The target is a viral endonuclease V, and the binder is a nanobody. Its site takes in a helical stretch and the target's nearby C-terminal end, mixing hydrophobic side chains with polar ones.

Target sequence: MTRVNTIDPTLLLDQHLTREYQEITRVSTLARPYTAKDRVPKAYTLGTGHVIFFYDKGEFLRKRCELLYAECIRRGFNVEYKEYRAHPNGMNKDWQPSMSDHLVNLQRLQEKLDMKPDWYRYLREDLNDPHHYENLPLLVRL

Starting nanobody: QVQLVESGGGLVQPGRSLRLSCAASGYSLSGLHLAWYRQAPGKQRELVASINALGRAYYADSVKGRFTISRDNGKNTVYLQMNSLKPEDTAVYYCNVIGANYWGQGTQVTVSS

Predicted structure:
Amino acid sequence: MTRVNTIDPTLLLDQHLTREYQEITRVSTLARPYTAKDRVPKAYTLGTGHVIFFYDKGEFLRKRCELLYAECIRRGFNVEYKEYRAHPNGMNKDWQPSMSDHLVNLQRLQEKLDMKPDWYRYLREDLNDPHHYENLPLLVRL
Amino acid sequence: QVQLVESGGGLVQPGRSLRLSCAASGYSLSGLHLAWYRQAPGKQRELVASINALGRAYYADSVKGRFTISRDNGKNTVYLQMNSLKPEDTAVYYCNVIGANYWGQGTQVTVSS
């Protein structure tokens, strides 16, 4: 499932960062049959309606796609630059996540980290590597 | 509306103890990694202690052995037990979810003879 995060890309675990970058442009494709009279959900959620919520938020997604790319390059991942295509019919609003929207993402990220601590990496290194641990953002420390 | 409210600060003599509380409303702290920070006048806010969802705690070297962070998910509250207080511990103390960009008013701790 395509999932758009609100967390600063520099704080994302490698697997979450690269997956979001790879998937974010799918929202532009999925929004193409959508029209201005169609309703989008009013609330950001991580479940049903998550992708549809973004169908009128092309400007937010464009900016986020740029930030995700920059962080992937900073970490040394070999990714292609992908221009985020504008949504049709002027559906290119920006969006400012609320405090509760951000907390939903922090909770989900921290739950996933706690469930699979040995699978995740940051800056291409294991989270338990003693040479790397003190350089980890606090959000991703075990 | 999400709020984090710190309490339990006060003026105490060196060597004494205080227990800080941080109650959250509008959002569950369960599953979140939580922290206490402090900010002395003219200094940047610094991490004091953190606790993950499994109860593992981290402490700054300056407080290790004297402070204990704990959580009570049923009360949606995080605590900081501060023992053997020193004048250097004087600061406004804040709690937060790790990674969050909002701050409450904090609670003042003053350690002075």

Residues are numbered sequentially along each chain, not by an antibody scheme. All structures and effects described here come from computation, with none measured by experiment. Each trial makes one swap in the parent sequence, meaning the best design so far.

Q: What does Y102K do in CDR3, where the tyrosine rests against the target's M99?

A: The variant scores far below the parent sequence and has no reliable modelled pose. A charged, flexible lysine is probably a poor substitute for a ring lying against methionine.

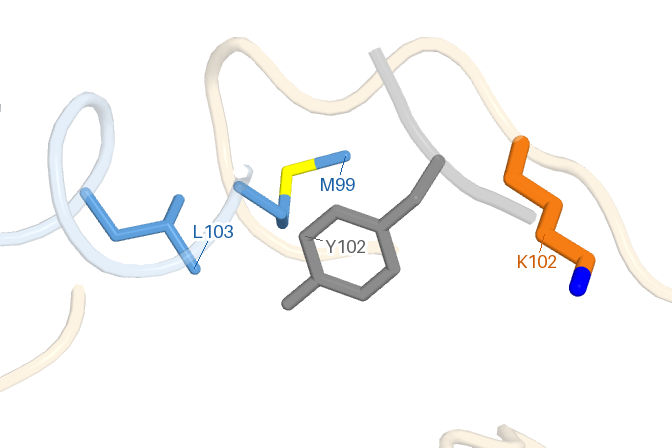
Y102K beside the target's M99 and L103, with the old side chain gray, the new one orange and target residues blue. In every panel, a dashed line is a polar contact in that particular model; the text follows the consensus of the predictions, so the two can differ.

Q: In CDR1, L32 lies against the target's L106 and Q107. How does L32E fare?

A: Predicted affinity decreases sharply, and no convincing pose emerges. Burying a carboxylate beside a leucine would likely cost it its surrounding water and offer little in return.

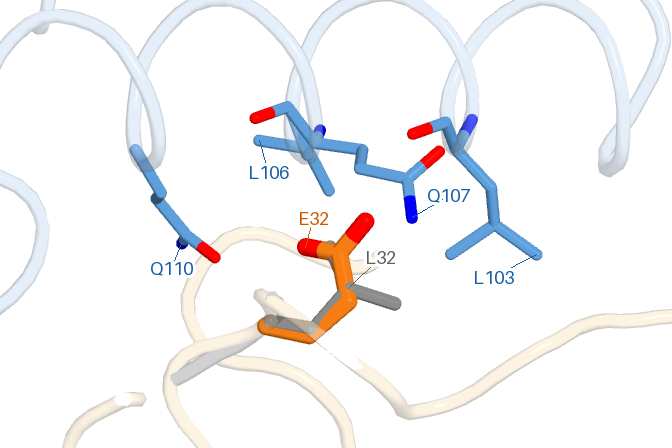
L32E laid onto the parent's pose, with the target's L103, L106, Q107 and Q110.

Q: The nanobody's A100, in CDR3, only grazes the target's L106. What comes of A100H?

A: It is predicted to impair binding severely, leaving the nanobody's placement uncertain. There may be too little room for a ring beside the helix.

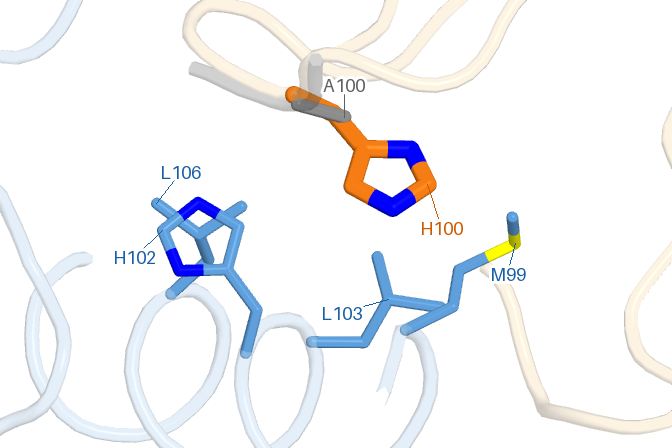
A100H laid onto the parent's pose, with the target's M99, H102, L103 and L106.

Q: L54 in CDR2 makes no consistent contact with the target. What happens with L54R?

A: Predicted affinity increases, and L54R joins the parent sequence. The arginine forms a salt bridge with the target's D114, hydrogen bonds to its Q110 and R141 backbone, and packs against its L142. The nanobody's H33 and R56 also gain contacts. Arginine's length and charge seem to reach polar partners that leucine cannot use.

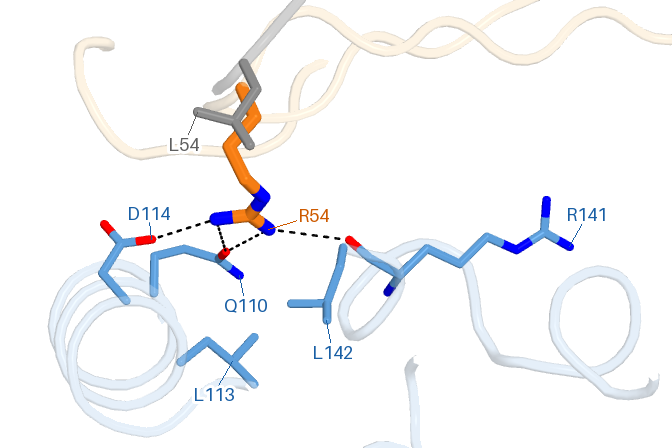
L54R with the target's Q110, L113, D114, R141 and L142, the parent laid onto the new pose.

Q: Next door, A53 also lacks a steady partner on the target. What is the effect of A53S?

A: It scores level with the parent sequence and is not kept. The serine merely brushes the target's Q110 and D114, while the nanobody's R54 loses its backbone hydrogen bond and Y58 its packing. The added hydroxyl apparently finds little to do.

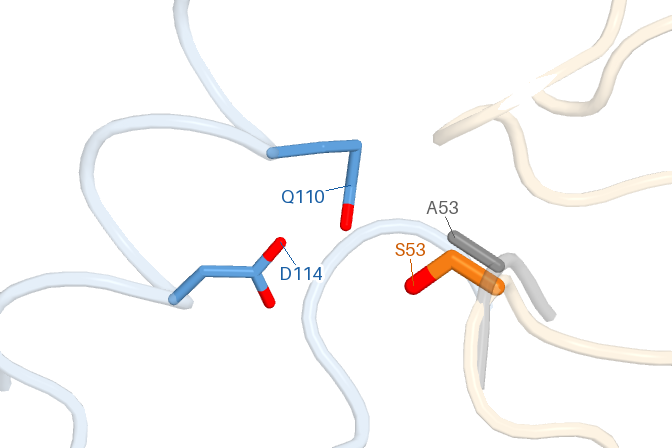
A53S with the target's Q110 and D114.

Q: Y102 now hydrogen bonds to the target's backbone at P97, S98 and M99, and packs against its S98, M99 and H102. What about Y102R?

A: Predicted affinity decreases steeply, and the complex cannot be modelled with confidence. Arginine can donate hydrogen bonds, but it probably cannot match the ring's fit at the start of the helix.

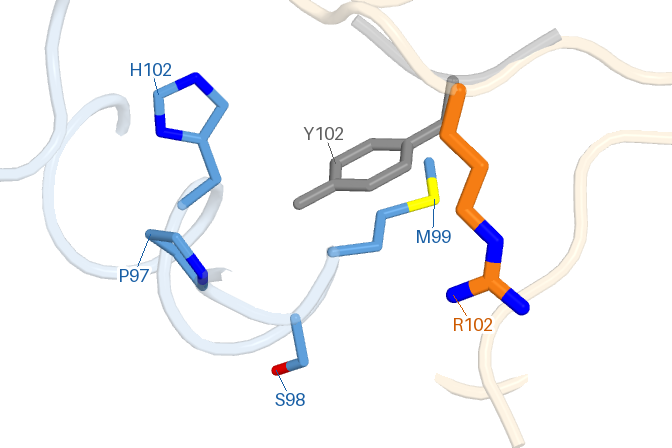
Y102R laid onto the parent's pose, with the target's P97, S98, M99 and H102.

Q: R56 in CDR2 both packs against and hydrogen bonds to the target's Y133. How does R56W compare?

A: Predicted affinity is essentially unchanged, and the parent sequence keeps R56. Tryptophan gives up Y133 and only skims the target's L142, while the nanobody's V2 and Y27 pick up packing on the helix. Either these shifts cancel or the Y133 contact contributes little.

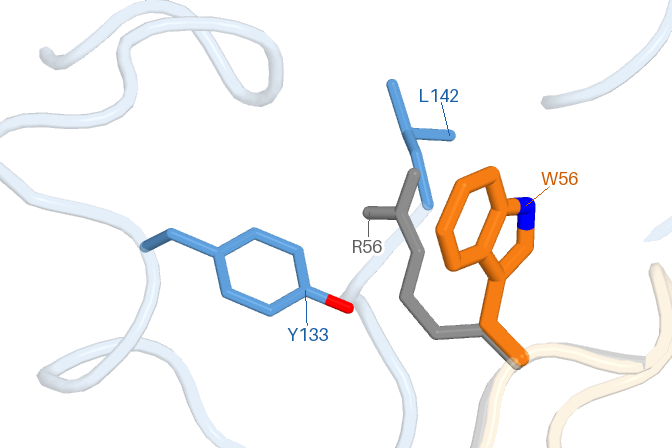
R56W with the target's Y133 and L142.

Q: What does Y102K do with R54 present, when the tyrosine contacts the target's P97, S98, M99 and H102?

A: It is predicted to impair binding greatly. Lysine still touches the target's M99 but makes none of the backbone hydrogen bonds, and the nanobody's R54 loses contact with the target's R141 and L142. Touching the methionine alone appears insufficient.

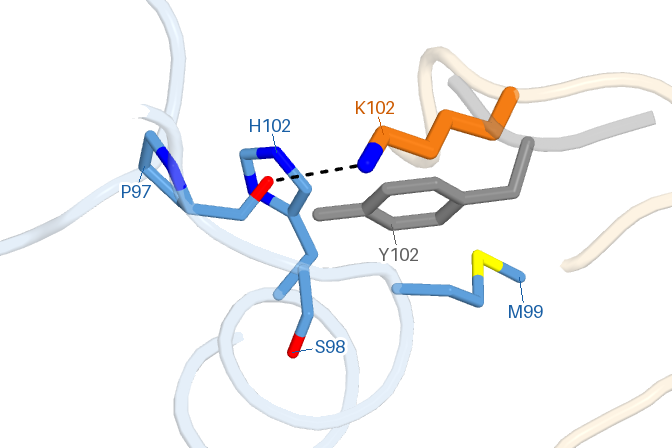
Y102K with the target's P97, S98, M99 and H102.

Q: Y27 in CDR1 packs on the target's L103 and hydrogen bonds to that residue's backbone and to Q107. Where does Y27L land?

A: It scores below the parent sequence. Leucine preserves the packing on L103 but loses both hydrogen bonds, which suggests that this position benefits from a polar group as well as hydrophobic bulk.

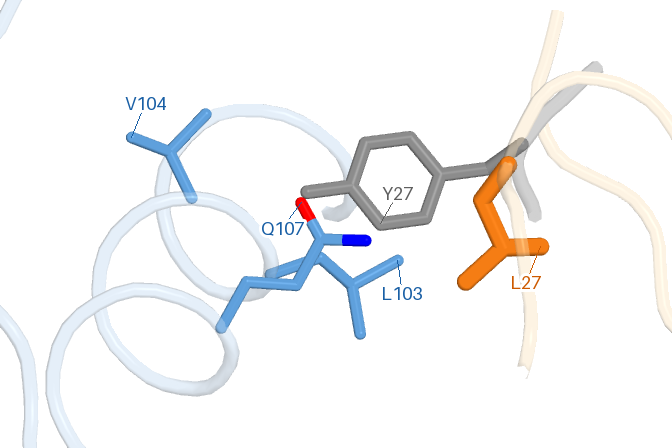
Y27L with the target's L103, V104 and Q107.

Q: The nanobody's I98, in CDR3, sits against the target's L138 and L139. What follows from I98F?

A: The variant scores far below the parent sequence, with no dependable pose. Both side chains are hydrophobic, so shape is the likely problem: a broad, rigid ring may not fit where isoleucine does.

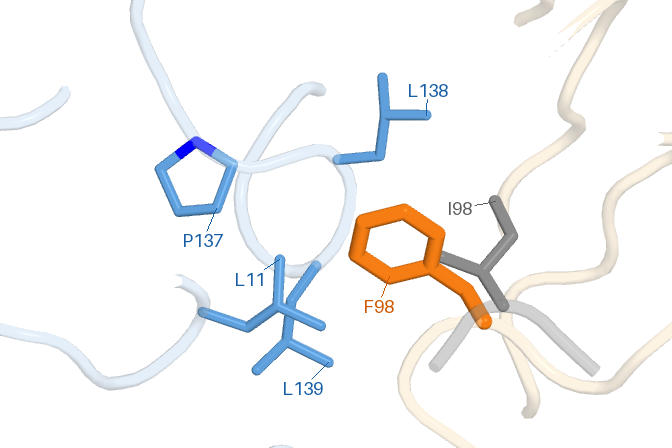
I98F with the target's L11, P137, L138 and L139.

Q: Y58 in CDR2 leans on the target's L138. What does Y58H bring?

A: Predicted affinity holds about steady, and the swap is set aside. Histidine packs on L138 too, though the nanobody's R54 loses contact with the target's R141 and L142. One ring seems to serve about as well as the other.

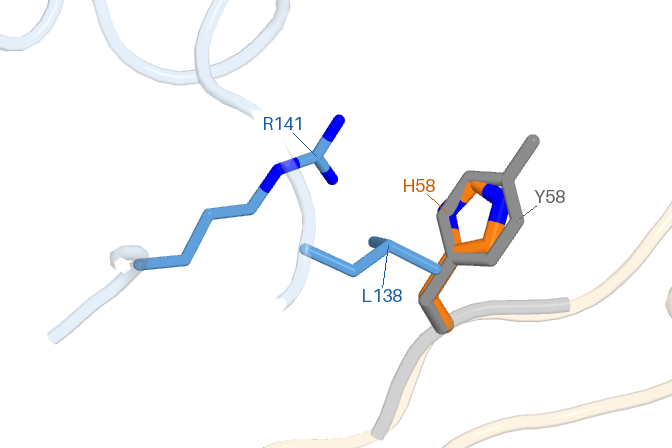
Y58H with the target's L138 and R141.

Q: And if that same tyrosine against the target's L138 undergoes Y58D?

A: The swap is predicted to improve binding and is carried forward. Aspartate trades the packing for a salt bridge with the target's R141 and a hydrogen bond to its Y133. The nanobody's R54 loses its bond to the R141 backbone, but pairing with that arginine's charge probably offers more than either ring does.

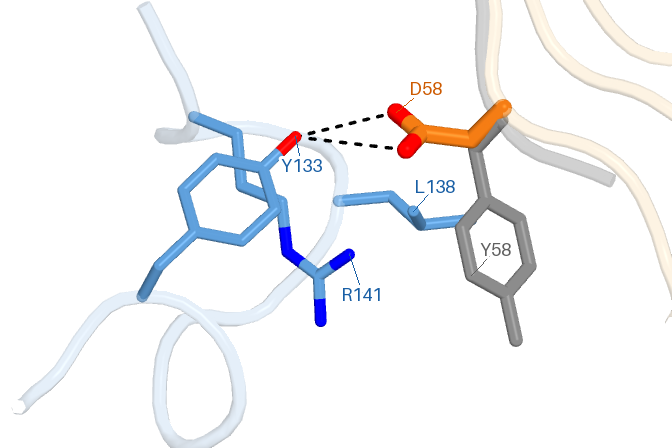
Y58D with the target's Y133, L138 and R141.

Q: H33 in CDR1 hydrogen bonds to the target's Q110 and to its backbone at L138 and L139, and packs on L139. How does H33V turn out?

A: It scores above the parent sequence and becomes part of it. Valine retains only the packing on L139. Elsewhere, the nanobody's S50 meets the target's L138 and R54 bonds to the target's Q110 and R141 backbone, while Y27 loses a backbone bond. A small hydrophobic residue may let its neighbours settle better, though the contacts do not fully explain the gain.

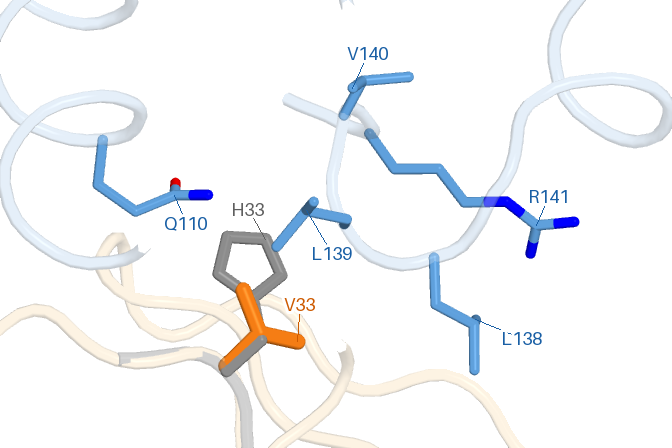
H33V with the target's Q110, L138, L139, V140 and R141.

Q: With V33 and D58 in place, Y102 bonds to the target's backbone at P97 and M99 and packs on its S98 and M99. What does Y102R do here?

A: Predicted affinity decreases by a wide margin. Arginine holds on to M99 alone, and the nanobody's V2, L4 and Y27 each lose a contact with the helix. As with lysine, a flexible positive side chain seems unable to anchor this edge.

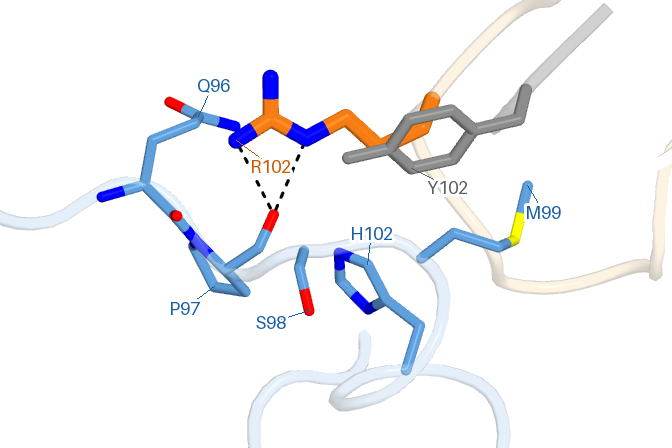
Y102R with the target's Q96, P97, S98, M99 and H102.

Q: R54 pairs with the target's D114 and also contacts its Q110, R141 and L142. What is the result of R54A?

A: It is predicted to impair binding heavily. Alanine makes no lasting contact, and the nanobody's Y27 and S28 lose contacts with the helix as well. Since leucine also has no steady partner here, both reach and charge probably matter.

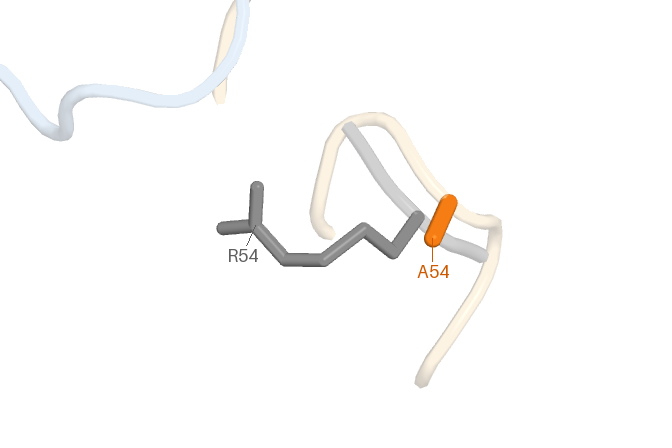
R54A, with the parent laid onto the new pose and no target residues drawn.

Q: Which design is best overall?

A: The one carrying H33V+L54R+Y58D scores far above the starting nanobody, and its interface is modelled with confidence.

Final sequence: QVQLVESGGGLVQPGRSLRLSCAASGYSLSGLVLAWYRQAPGKQRELVASINARGRADYADSVKGRFTISRDNGKNTVYLQMNSLKPEDTAVYYCNVIGANYWGQGTQVTVSS

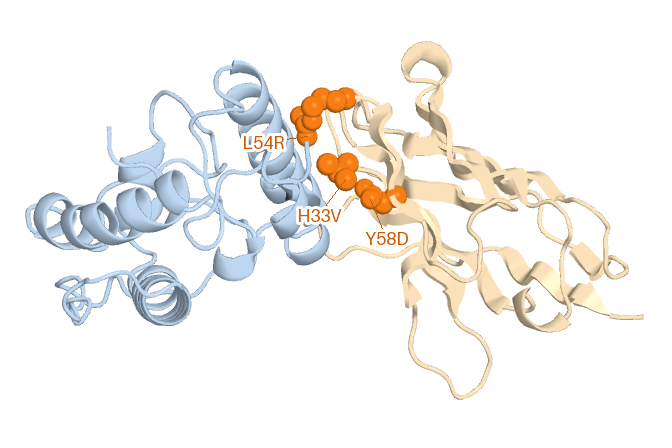
The final complex, with the target pale blue, the nanobody pale orange and the side chains that differ from the start as orange spheres.

Q: What does this target want from a binder?

A: Along the target's helix, the predictions favor tyrosine at nanobody position 102, covering M99 and bonding to the nearby backbone, and tyrosine at 27, combining packing on L103 with a hydrogen bond to Q107. Compact hydrophobic side chains suit the target's leucines: leucine at nanobody position 32 against L106, with valine at 33 and isoleucine at 98 against the L138 and L139 patch.

Charge is favored where it has an opposite partner, with arginine at nanobody position 54 facing the target's D114 and aspartate at 58 facing its R141. Positions 53 and 56 tolerate the swaps tried. The predictions argue against positive charge at 102, negative charge at 32, histidine at 100, phenylalanine at 98, and giving up the polar contacts made at 27 or 54.